An exposed β-strand flanked by greasy side chains and charged loops poses a mixed chemical problem: a partner must satisfy backbone hydrogen bonds and cover nonpolar surface without stranding a charge. Such a site, on a bacterial dTDP-4-dehydrorhamnose 3,5-epimerase, was approached here with an 82-residue minibinder. All structures and binding outcomes were predicted by computation, and none was measured.

Target sequence: MPSFPQEKPGIIVEGLQVQSLNIPDIKIFRADPKQDIRGVVLPTFNSLFFERLGIYFQVIHENHCVSPRKGTVRGFHYQLPPHGQAKLIRVCQGKILDVNIDLRKSSPTFGQHVTVELAPDSWNQVFVPVGFAHCYCTLLDHTEVIFKLGAPFAPSSARGLAWNDPDLHIAWPITESEAIILDRDLQRPRFSSLTEWFP

Starting binder: MLMSIDEVVEFGLKLEALSEEFKEKHGIKEVSLWLQDNGSIVAVVEYIDENGKKREFLATSDEELAKLVDEEDLKYFLKIIQ

The predicted pose of the binder on its target:
């Protein structure tokens, strides 16, 4: 049963919470864990909630990503239409800085980015709709990330963007020389060089 | 006051979508939507009143939580999203 304050103000509600971020199509989900003598149970995903929110998200597959070292950078990655991938991202061990850039040409937030810290002790996840480039950096050793993905990998549509493009002003906590990153991701174009967009 | 699930979701999303200037005018600090275990939905709104005091109220499709709704707050914020 929900917990309520005895006096004004303050209302305590339990369950699975959702809020919009500064780019409102990006959502943060948070759970209030239910603790008992066995430990903790929390809701992490409910497809009916997405349906009620008017968000189309059909999970096609799920990846479990393990990064032994902090400072591991993956991205920026996206897939062009018609193979766009919505993502729901949860950290089950460790911590990441997660960054998403709006590549939708008609969007009022085109070219802007959102940064969020994800960690198991924050009980949070980020939902990223189709139309964004995604990158993350691990902040702790032995970080494990679960990705629910809304479309299969489509190599012909796969694209990248330079993670440390200075014109984007992303406050990464590491330098390029500190990053553990594939050569492929070091050779991605800058934002100003992109010519293919979401609508 | 008891609302349908769709009404609660629409209320929360419309309130979140207000401009930052308009949110500041009405003291809106935070809006969230919650899925309850029984499938009902609650919108929780945090705002700063005219005296600078932090306030919270809810809109809900849950019959028991509806008993806790501050109807004056709810009516006010329903009006500003219209």
């Amino acid at each position: 049963m929900p917990s309520f304050p005895q006096e004004k103000p303050g209302i305590i509600v339990e369950g699975l919470q959702v809020q919009s971020l500064n780019i409102p199509d990006i959502k943060i989900f948070r759970a209030d864990p239910k603790q008992d003598i066995r430990g903790v149970v929390l809701p992490t995903f409910n497809s009916l909630f997405f349906e009620r929110l008017g968000i189309y998200f059909q999970v096609i597959h799920e990846n479990h990503c393990v990064s032994p070292r902090k400072g591991t950078v993956r991205g920026f990655h996206y897939q062009l239409p018609p193979h766009g991938q919505a993502k729901l991202i949860r950290v089950c061990q460790g911590k990441i800085l997660d960054v998403n850039i709006d590549l939708r040409k008609s969007s009022p937030t085109f070219g802007q980015h959102v940064t969020v810290e994800l960690a198991p002790d924050s009980w949070n996840q980020v939902f990223v709709p189709v139309g964004f480039a995604h990158c993350y950096c691990t902040l702790l050793d032995h970080t494990e990330v679960i990705f629910k993905l809304g479309a299969p990998f489509a190599p012909s549509s796969a694209r990248g963007l330079a993670w440390n493009d200075p014109d984007l002003h992303i406050a990464w906590p590491i330098t390029e020389s500190e990053a553990i990153i594939l050569d492929r991701d070091l050779q991605r174009p800058r934002f100003s060089s992109l010519t293919e967009w979401f609508p | 006051m008891l609302m349908s699930i769709d009404e609660v979701v629409e209320f929360g999303l419309k309130l979140e979508a207000l401009s930052e200037e308009f949110k500041e005018k009405h003291g809106i600090k935070e809006v969230s939507l919650w899925l309850q275990d029984n499938g009902s939905i609650v919108a929780v709104v945090e705002y700063i009143d005219e005296n600078g005091k932090k306030r919270e109220f809810l809109a809900t499709s849950d019959e028991e939580l509806a008993k806790l709704v501050d109807e004056e707050d709810l009516k006010y914020f329903l009006k500003i999203i219209q």

In the starting model, the binder's first strand paired through the backbones of Leu33 and Leu35 with the target's Val18 and Leu16. The binder's first helix met the target helix bearing Arg52 and Leu53, while its second and third strands touched the target loop around Ile11 and Val13. Each variant made two swaps in the current lead, initially the starting design, and was compared with it.

Carrying E56D and L65V, the modelled complex appeared about as stable as the current lead, which was retained. Glu56, on the binder's third strand, had only grazed the target's Pro9 and Gly10, and the shorter aspartate grazed Lys8 instead. In the binder's third helix, Leu65 had made no lasting contact, and valine just reached the target's Ile11.

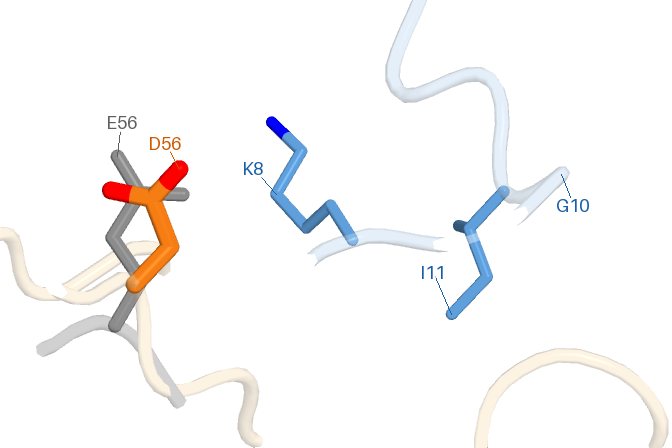
E56D near the target's Lys8, Gly10 and Ile11, with the old side chain gray, the new one orange and target residues blue. The close-ups each come from a single predicted structure, whose polar contacts are dashed; a bond that most other predictions lack is treated as absent in the text.

Introduced together, D6R and W34H were a setback for predicted binding. Arginine in the binder's first helix forfeited the salt bridge from Asp6 to the target's Arg52. On the first strand, Trp34 had covered the target's Val13, Glu14, Gly15 and Gln17, whereas the smaller histidine kept only Val13 and Gln17. Either the charge reversal or the reduced coverage could have been responsible.

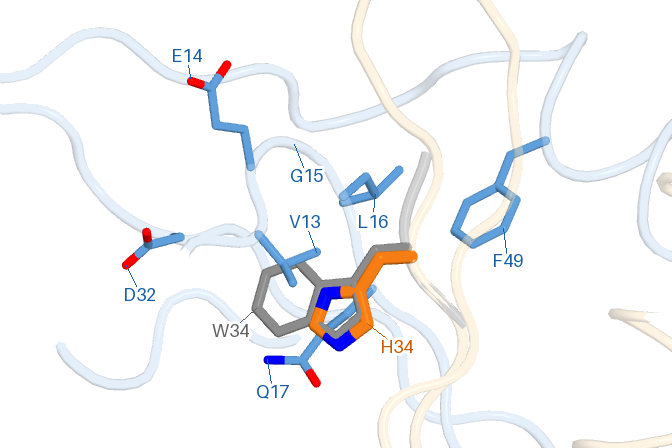
W34H beside the target's Val13 to Gln17, Asp32 and Phe49.

Bearing V31A and K53I, the binder was predicted to bind much less strongly. Alanine preserved the first strand's backbone hydrogen bond to the target's Gln19, and third-strand position 53 stayed clear of the target with either residue. The binder's Ile41 left the target's Arg52, but the contacts did not explain so large a loss.

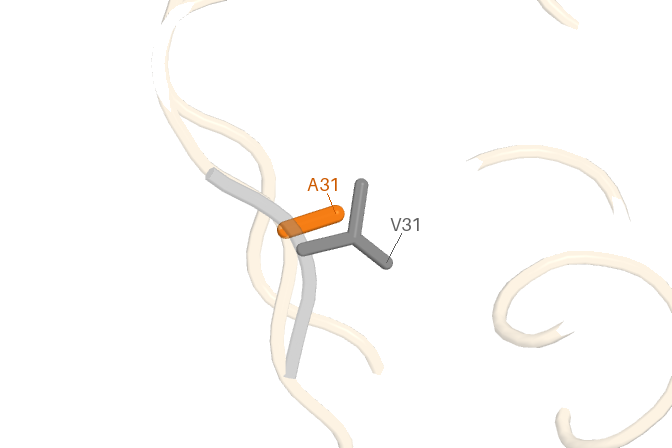
V31A, with no target residue close enough to be drawn.

For the variant with E16R and V44I, the predicted result was a large loss relative to the current lead. Glu16, in the binder's first helix, had hydrogen-bonded to the target's Ser20, and second-strand Val44 had rested on the target's Val13. The variant could not be placed reliably on the target, so any harm from the reversed charge or the extra methylene remained conjectural.

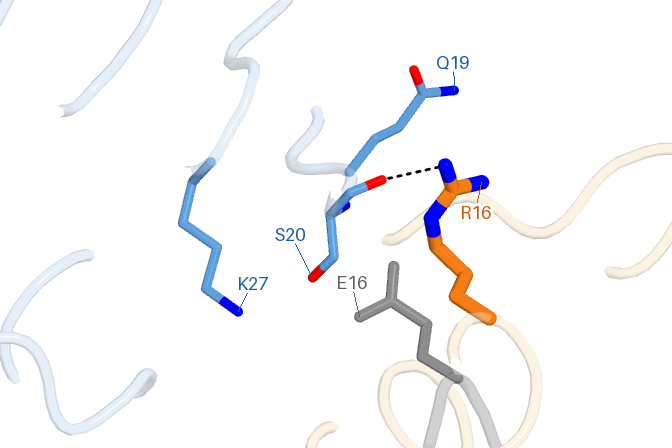
E16R with the target's Gln19, Ser20 and Lys27.

Predicted affinity after E56K and L68P was essentially unchanged, and neither swap was kept. Lysine merely brushed the target's Glu7, suggesting that charge mattered little at binder position 56. Proline, replacing a third-helix leucine without stable contacts, skimmed the target's Lys8 and Ile11. The binder's Asp73, Tyr76 and Phe77 also reached the target's Pro2, to no evident net benefit.

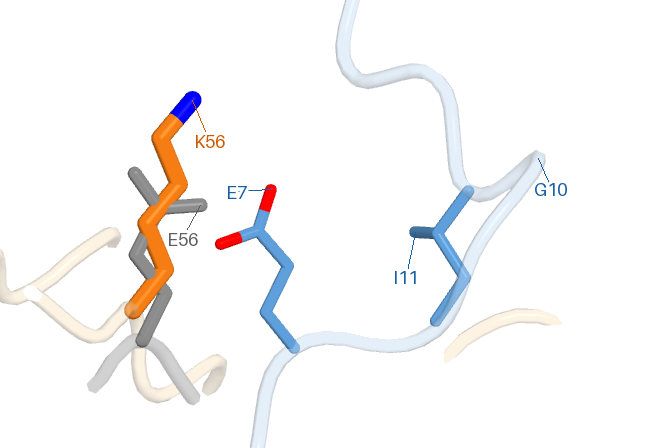
E56K near the target's Glu7, Gly10 and Ile11.

Following V9F and E56L, the binder was expected to bind far more weakly. Val9, in its first helix, had touched the target's Leu53; phenylalanine also reached Phe49 and Arg52, while the new leucine met the target's Ser3, Phe4 and Pro5. However, the binder's Ile5 left Arg52, and its Val31 and Gln36 lost hydrogen bonds to the target. The larger ring may have pushed the surrounding interface out of place.

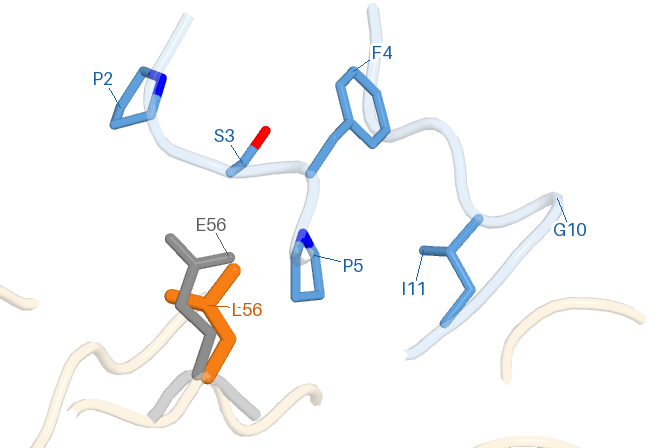
E56L with the target's Pro2 to Pro5, Gly10 and Ile11.

With V9D and L65F, the predicted complex appeared much less stable than the current lead, and no dependable binding geometry emerged. Aspartate put a charge where the binder's Val9 had met the target's Leu53, a plausible desolvation penalty. The effect of phenylalanine, at a position previously out of contact, could not be separated from it.

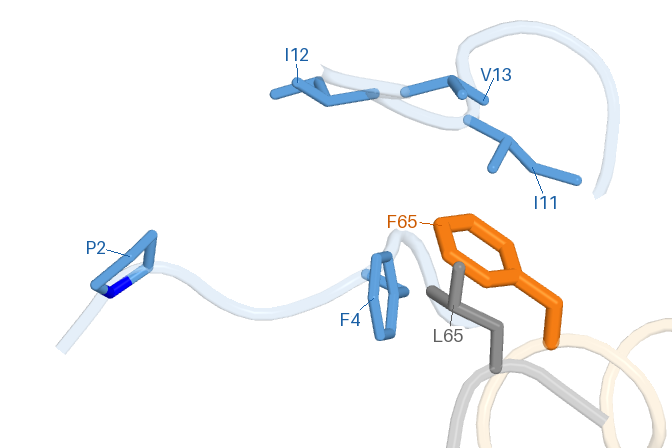
L65F with the target's Pro2, Phe4, Ile11, Ile12 and Val13.

Introduced into this binder, E16M and E56K were neutral for predicted binding and were not adopted. Methionine exchanged the hydrogen bonds of Glu16 for packing along the target's Val18, Gln19 and Ser20, and the binder's Leu13 reached the target's Leu53. Lys56 only skirted the target's Pro5. The gains may have been offset by the loss of the binder's Asp6 salt bridge, Val31 hydrogen bond and Ile41 contact with the target's Arg52.

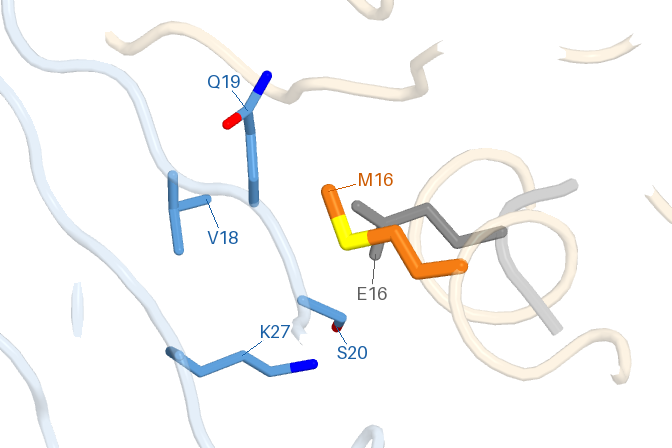
E16M beside the target's Val18, Gln19, Ser20 and Lys27.

The binder bearing E56N and F57Y was predicted to bind far less strongly. Neither of these third-strand residues engaged the target in the variant, and the originals had scarcely done so. The binder's Asp6 lost its salt bridge, but so it had in the preceding, neutral variant, which left the decline unexplained.

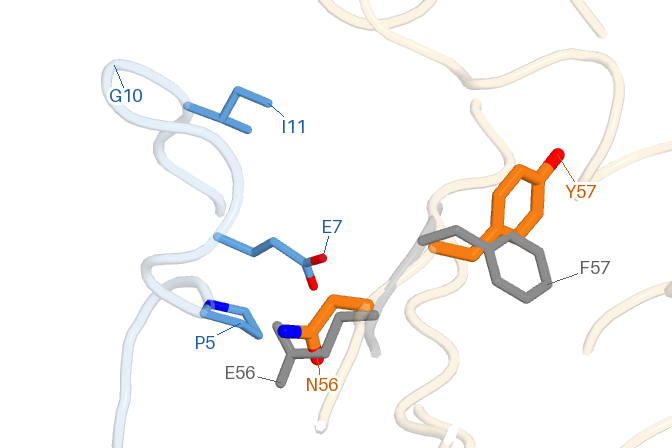
E56N and F57Y near the target's Pro5, Glu7, Gly10 and Ile11.

When L33K and E56D were examined, the computed result was a heavy loss against the current lead, with no credible arrangement of the complex. Since E56D had been tolerated earlier, suspicion fell on the lysine. The binder's Leu33 paired with the target's Val18, and a charge between that valine and the target's Leu53 would probably be poorly solvated.

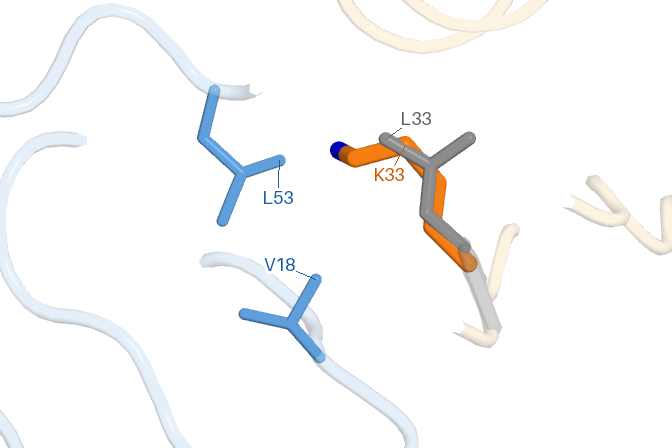
L33K with the target's Val18 and Leu53, the variant laid onto the earlier design's pose.

After E16Q and S32G, predicted affinity was reduced. Glutamine still hydrogen-bonded to the target's Ser20 and also reached the backbone of Val18. Glycine, however, gave up most of the packing of the binder's Ser32 against the target's Gln17 and Gln19, and may have loosened the pairing strand. The binder's Asp6 salt bridge and Gln36 hydrogen bond disappeared as well.

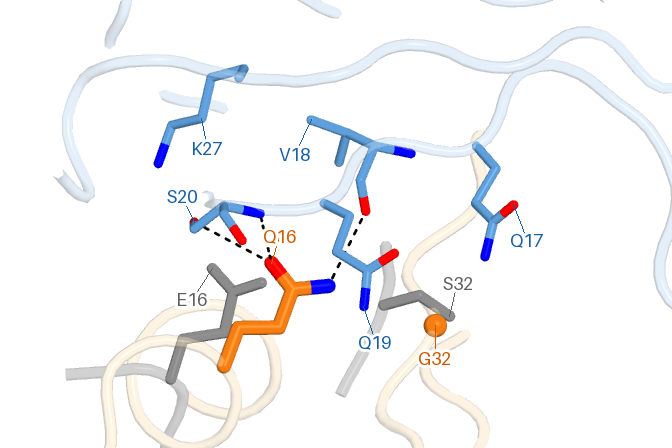
E16Q and S32G with the target's Gln17 to Ser20 and Lys27.

Following E30R and L58R, modelled binding was much weaker. On the binder's first strand, arginine reproduced the contacts of Glu30 with the target's Gln19. On the third, Leu58 had lain against the target's Ile11, whereas arginine lay against Val13. The binder's Val31 lost its backbone hydrogen bond, though these modest changes hardly accounted for the size of the drop.

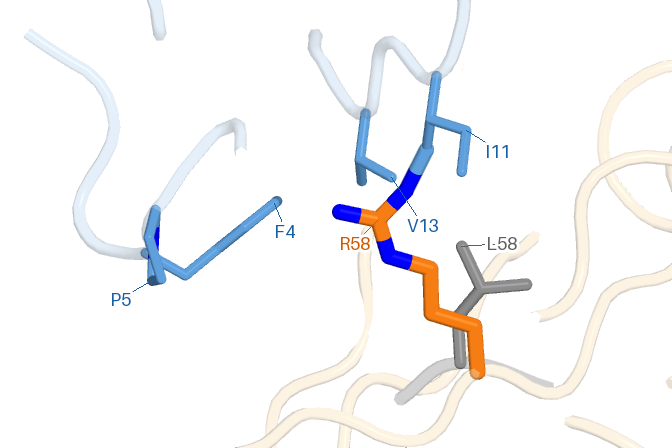
L58R with the target's Phe4, Pro5, Ile11 and Val13.

Carrying E16M and L58K, the complex was predicted to be more stable, and this variant became the current lead. Methionine again lay along the target's Val18 to Ser20. Lysine kept leucine's contact with the target's Ile11, added Val13, and hydrogen-bonded to the Ile11 backbone, as suits a hydrocarbon chain ending in an amine. The binder shifted, bringing its Val42 and Leu65 onto Ile11 and its Leu13 onto the target's Leu53, while its Val31 hydrogen bond and Ile41 contact with the target's Arg52 lapsed. E16M had been neutral in another pairing, which hinted at a role for lysine without isolating it.

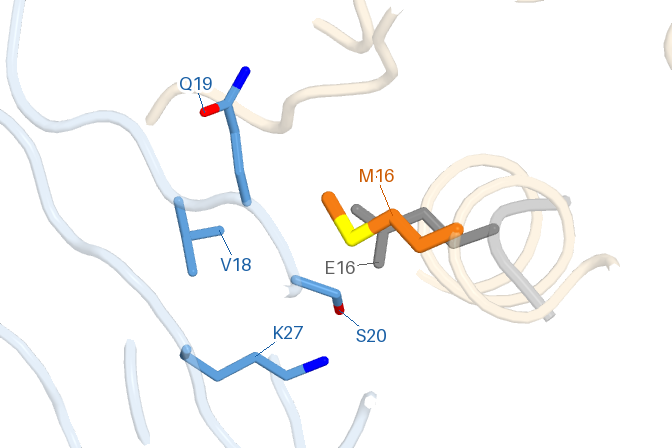
E16M against the target's Val18, Gln19, Ser20 and Lys27.

Introduced into the new lead, V44I and K58A set predicted binding back. Alanine still touched the target's Ile11 but could supply neither the lysine's hydrogen bond nor its reach to Val13. Isoleucine at binder position 44 moved from Val13 to Ile11, from which the binder's Val42 and Leu68 withdrew. The target loop seemed sensitive to both side-chain length and shape.

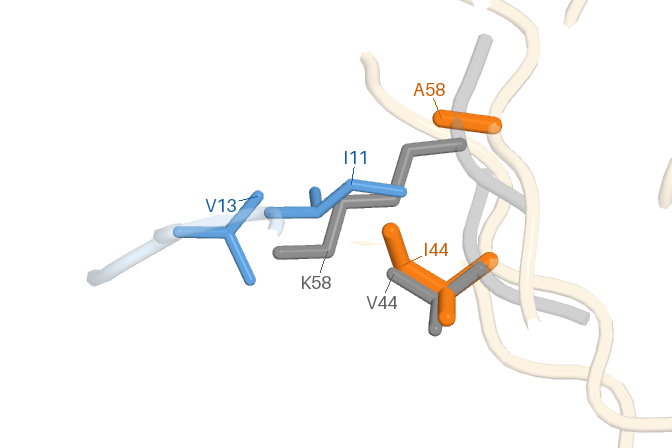
K58A and V44I with the target's Ile11 and Val13.

With the E30I and K58R substitutions, the binder was predicted to bind much less strongly. Isoleucine could not replace the hydrogen bond from Glu30 to the target's Gln19, and arginine kept none of the lysine's contacts with the target loop. Positive charge alone was apparently insufficient at binder position 58, although both arginine variants had also altered Glu30.

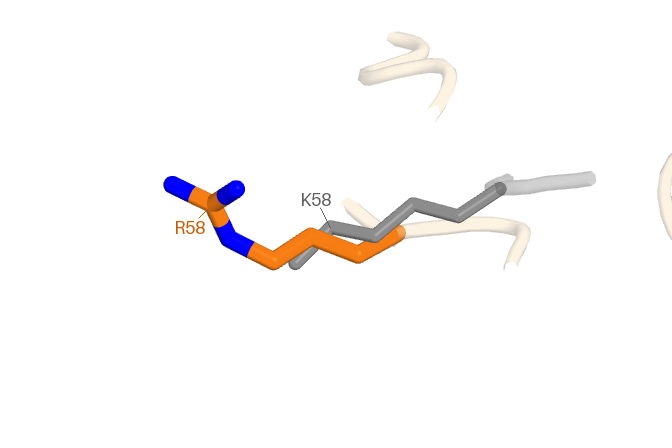
K58R, with the old binder laid onto the new pose and no target residue close enough to be drawn.

For A17S with L65F, the predicted result was a gain over the current lead, and both swaps were carried forward. In the binder's first helix, serine grazed the target's Pro24, where alanine had made no contact. Phenylalanine extended the leucine's packing from the target's Ile11 to Ile12, and the binder's Leu68 gained the target's Gly10. Broader nonpolar coverage was the likelier cause; the earlier loss with L65F had involved V9D and a different lead.

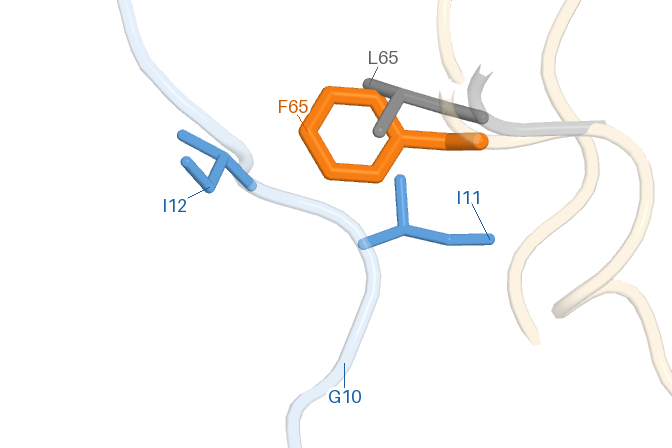
L65F beside the target's Gly10, Ile11 and Ile12.

Computed affinity after I5V and F65I was sharply reduced. Valine in the binder's first helix retained the contact with the target's Arg52, but isoleucine at position 65 held only the target's Ile11 and released Ile12. The binder's Lys58 also lost its hydrogen bond, and its Val42 slipped from Ile11 to the target's Val13. The aromatic ring may thus have helped seat its neighbours.

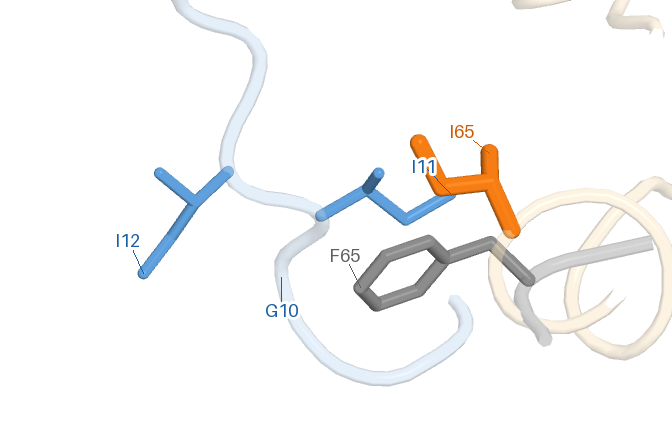
F65I with the target's Gly10, Ile11 and Ile12.

Following L13W and M16T, both in its first helix, the binder was expected to bind more weakly. Tryptophan expanded the leucine's contact with the target's Leu53 to Val18 and Lys27 and hydrogen-bonded to the Leu53 backbone. Threonine, however, only brushed the target's Ser20, abandoning most of the surface methionine had covered. The binder's Leu33 left Val18 and its Asp6 salt bridge broke, so the indole's gains apparently did not compensate.

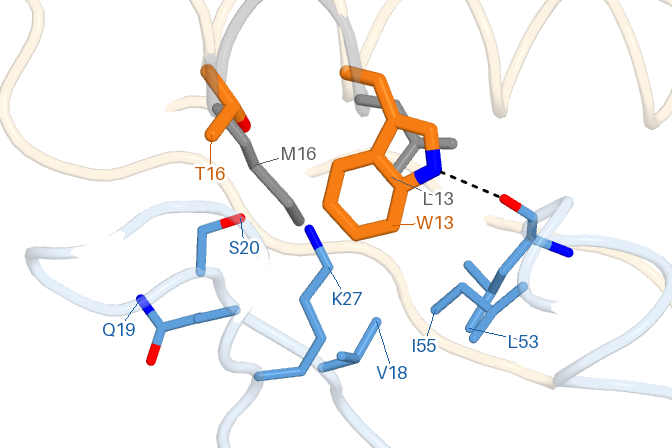
L13W and M16T with the target's Val18 to Ser20, Lys27, Leu53 and Ile55.

The best design overall therefore carried E16M, A17S, L58K and L65F. It was predicted to bind far better than the starting design, with a confidently modelled interface.

Final binder: MLMSIDEVVEFGLKLMSLSEEFKEKHGIKEVSLWLQDNGSIVAVVEYIDENGKKREFKATSDEEFAKLVDEEDLKYFLKIIQ

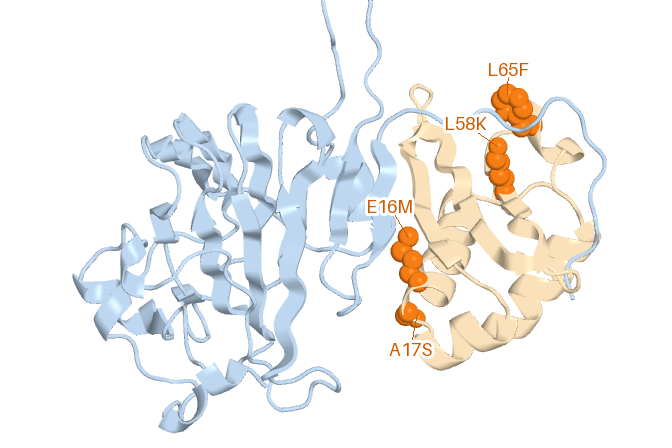
The final complex, target pale blue and binder pale orange, with side chains that differ from the start as orange spheres.

Taken together, the predictions favored a binder strand paired with the target's Leu16 and Val18, with nonpolar side chains at binder positions 33 and 35, a broad aromatic at 34, and Glu30 and Ser32 meeting the target's Gln19. Against the target's Arg52 and Leu53, they favored aliphatic residues at binder positions 5, 9 and 13 and an acid at 6, with the binder's Met16 lying along the target's Val18 to Ser20. The gains clustered around the target's loop from Gly10 to Val13, which was best served by the binder's compact Val42 and Val44, its Phe65 and Leu68, and a lysine at 58 able both to pack and to hydrogen-bond to the backbone.

The predictions disfavored variants with charge at binder positions 9 or 33, large rings at 9 or 13, glycine at 32, isoleucine at 44, arginine at 6, 16 or 58, or smaller replacements for Trp34, Met16, Lys58 and Phe65. Because swaps came in pairs, these individual preferences remained inferences. Added contacts alone did not ensure a predicted gain; the favored side chains extended coverage while preserving the central strand pairing and the hold on the target loop.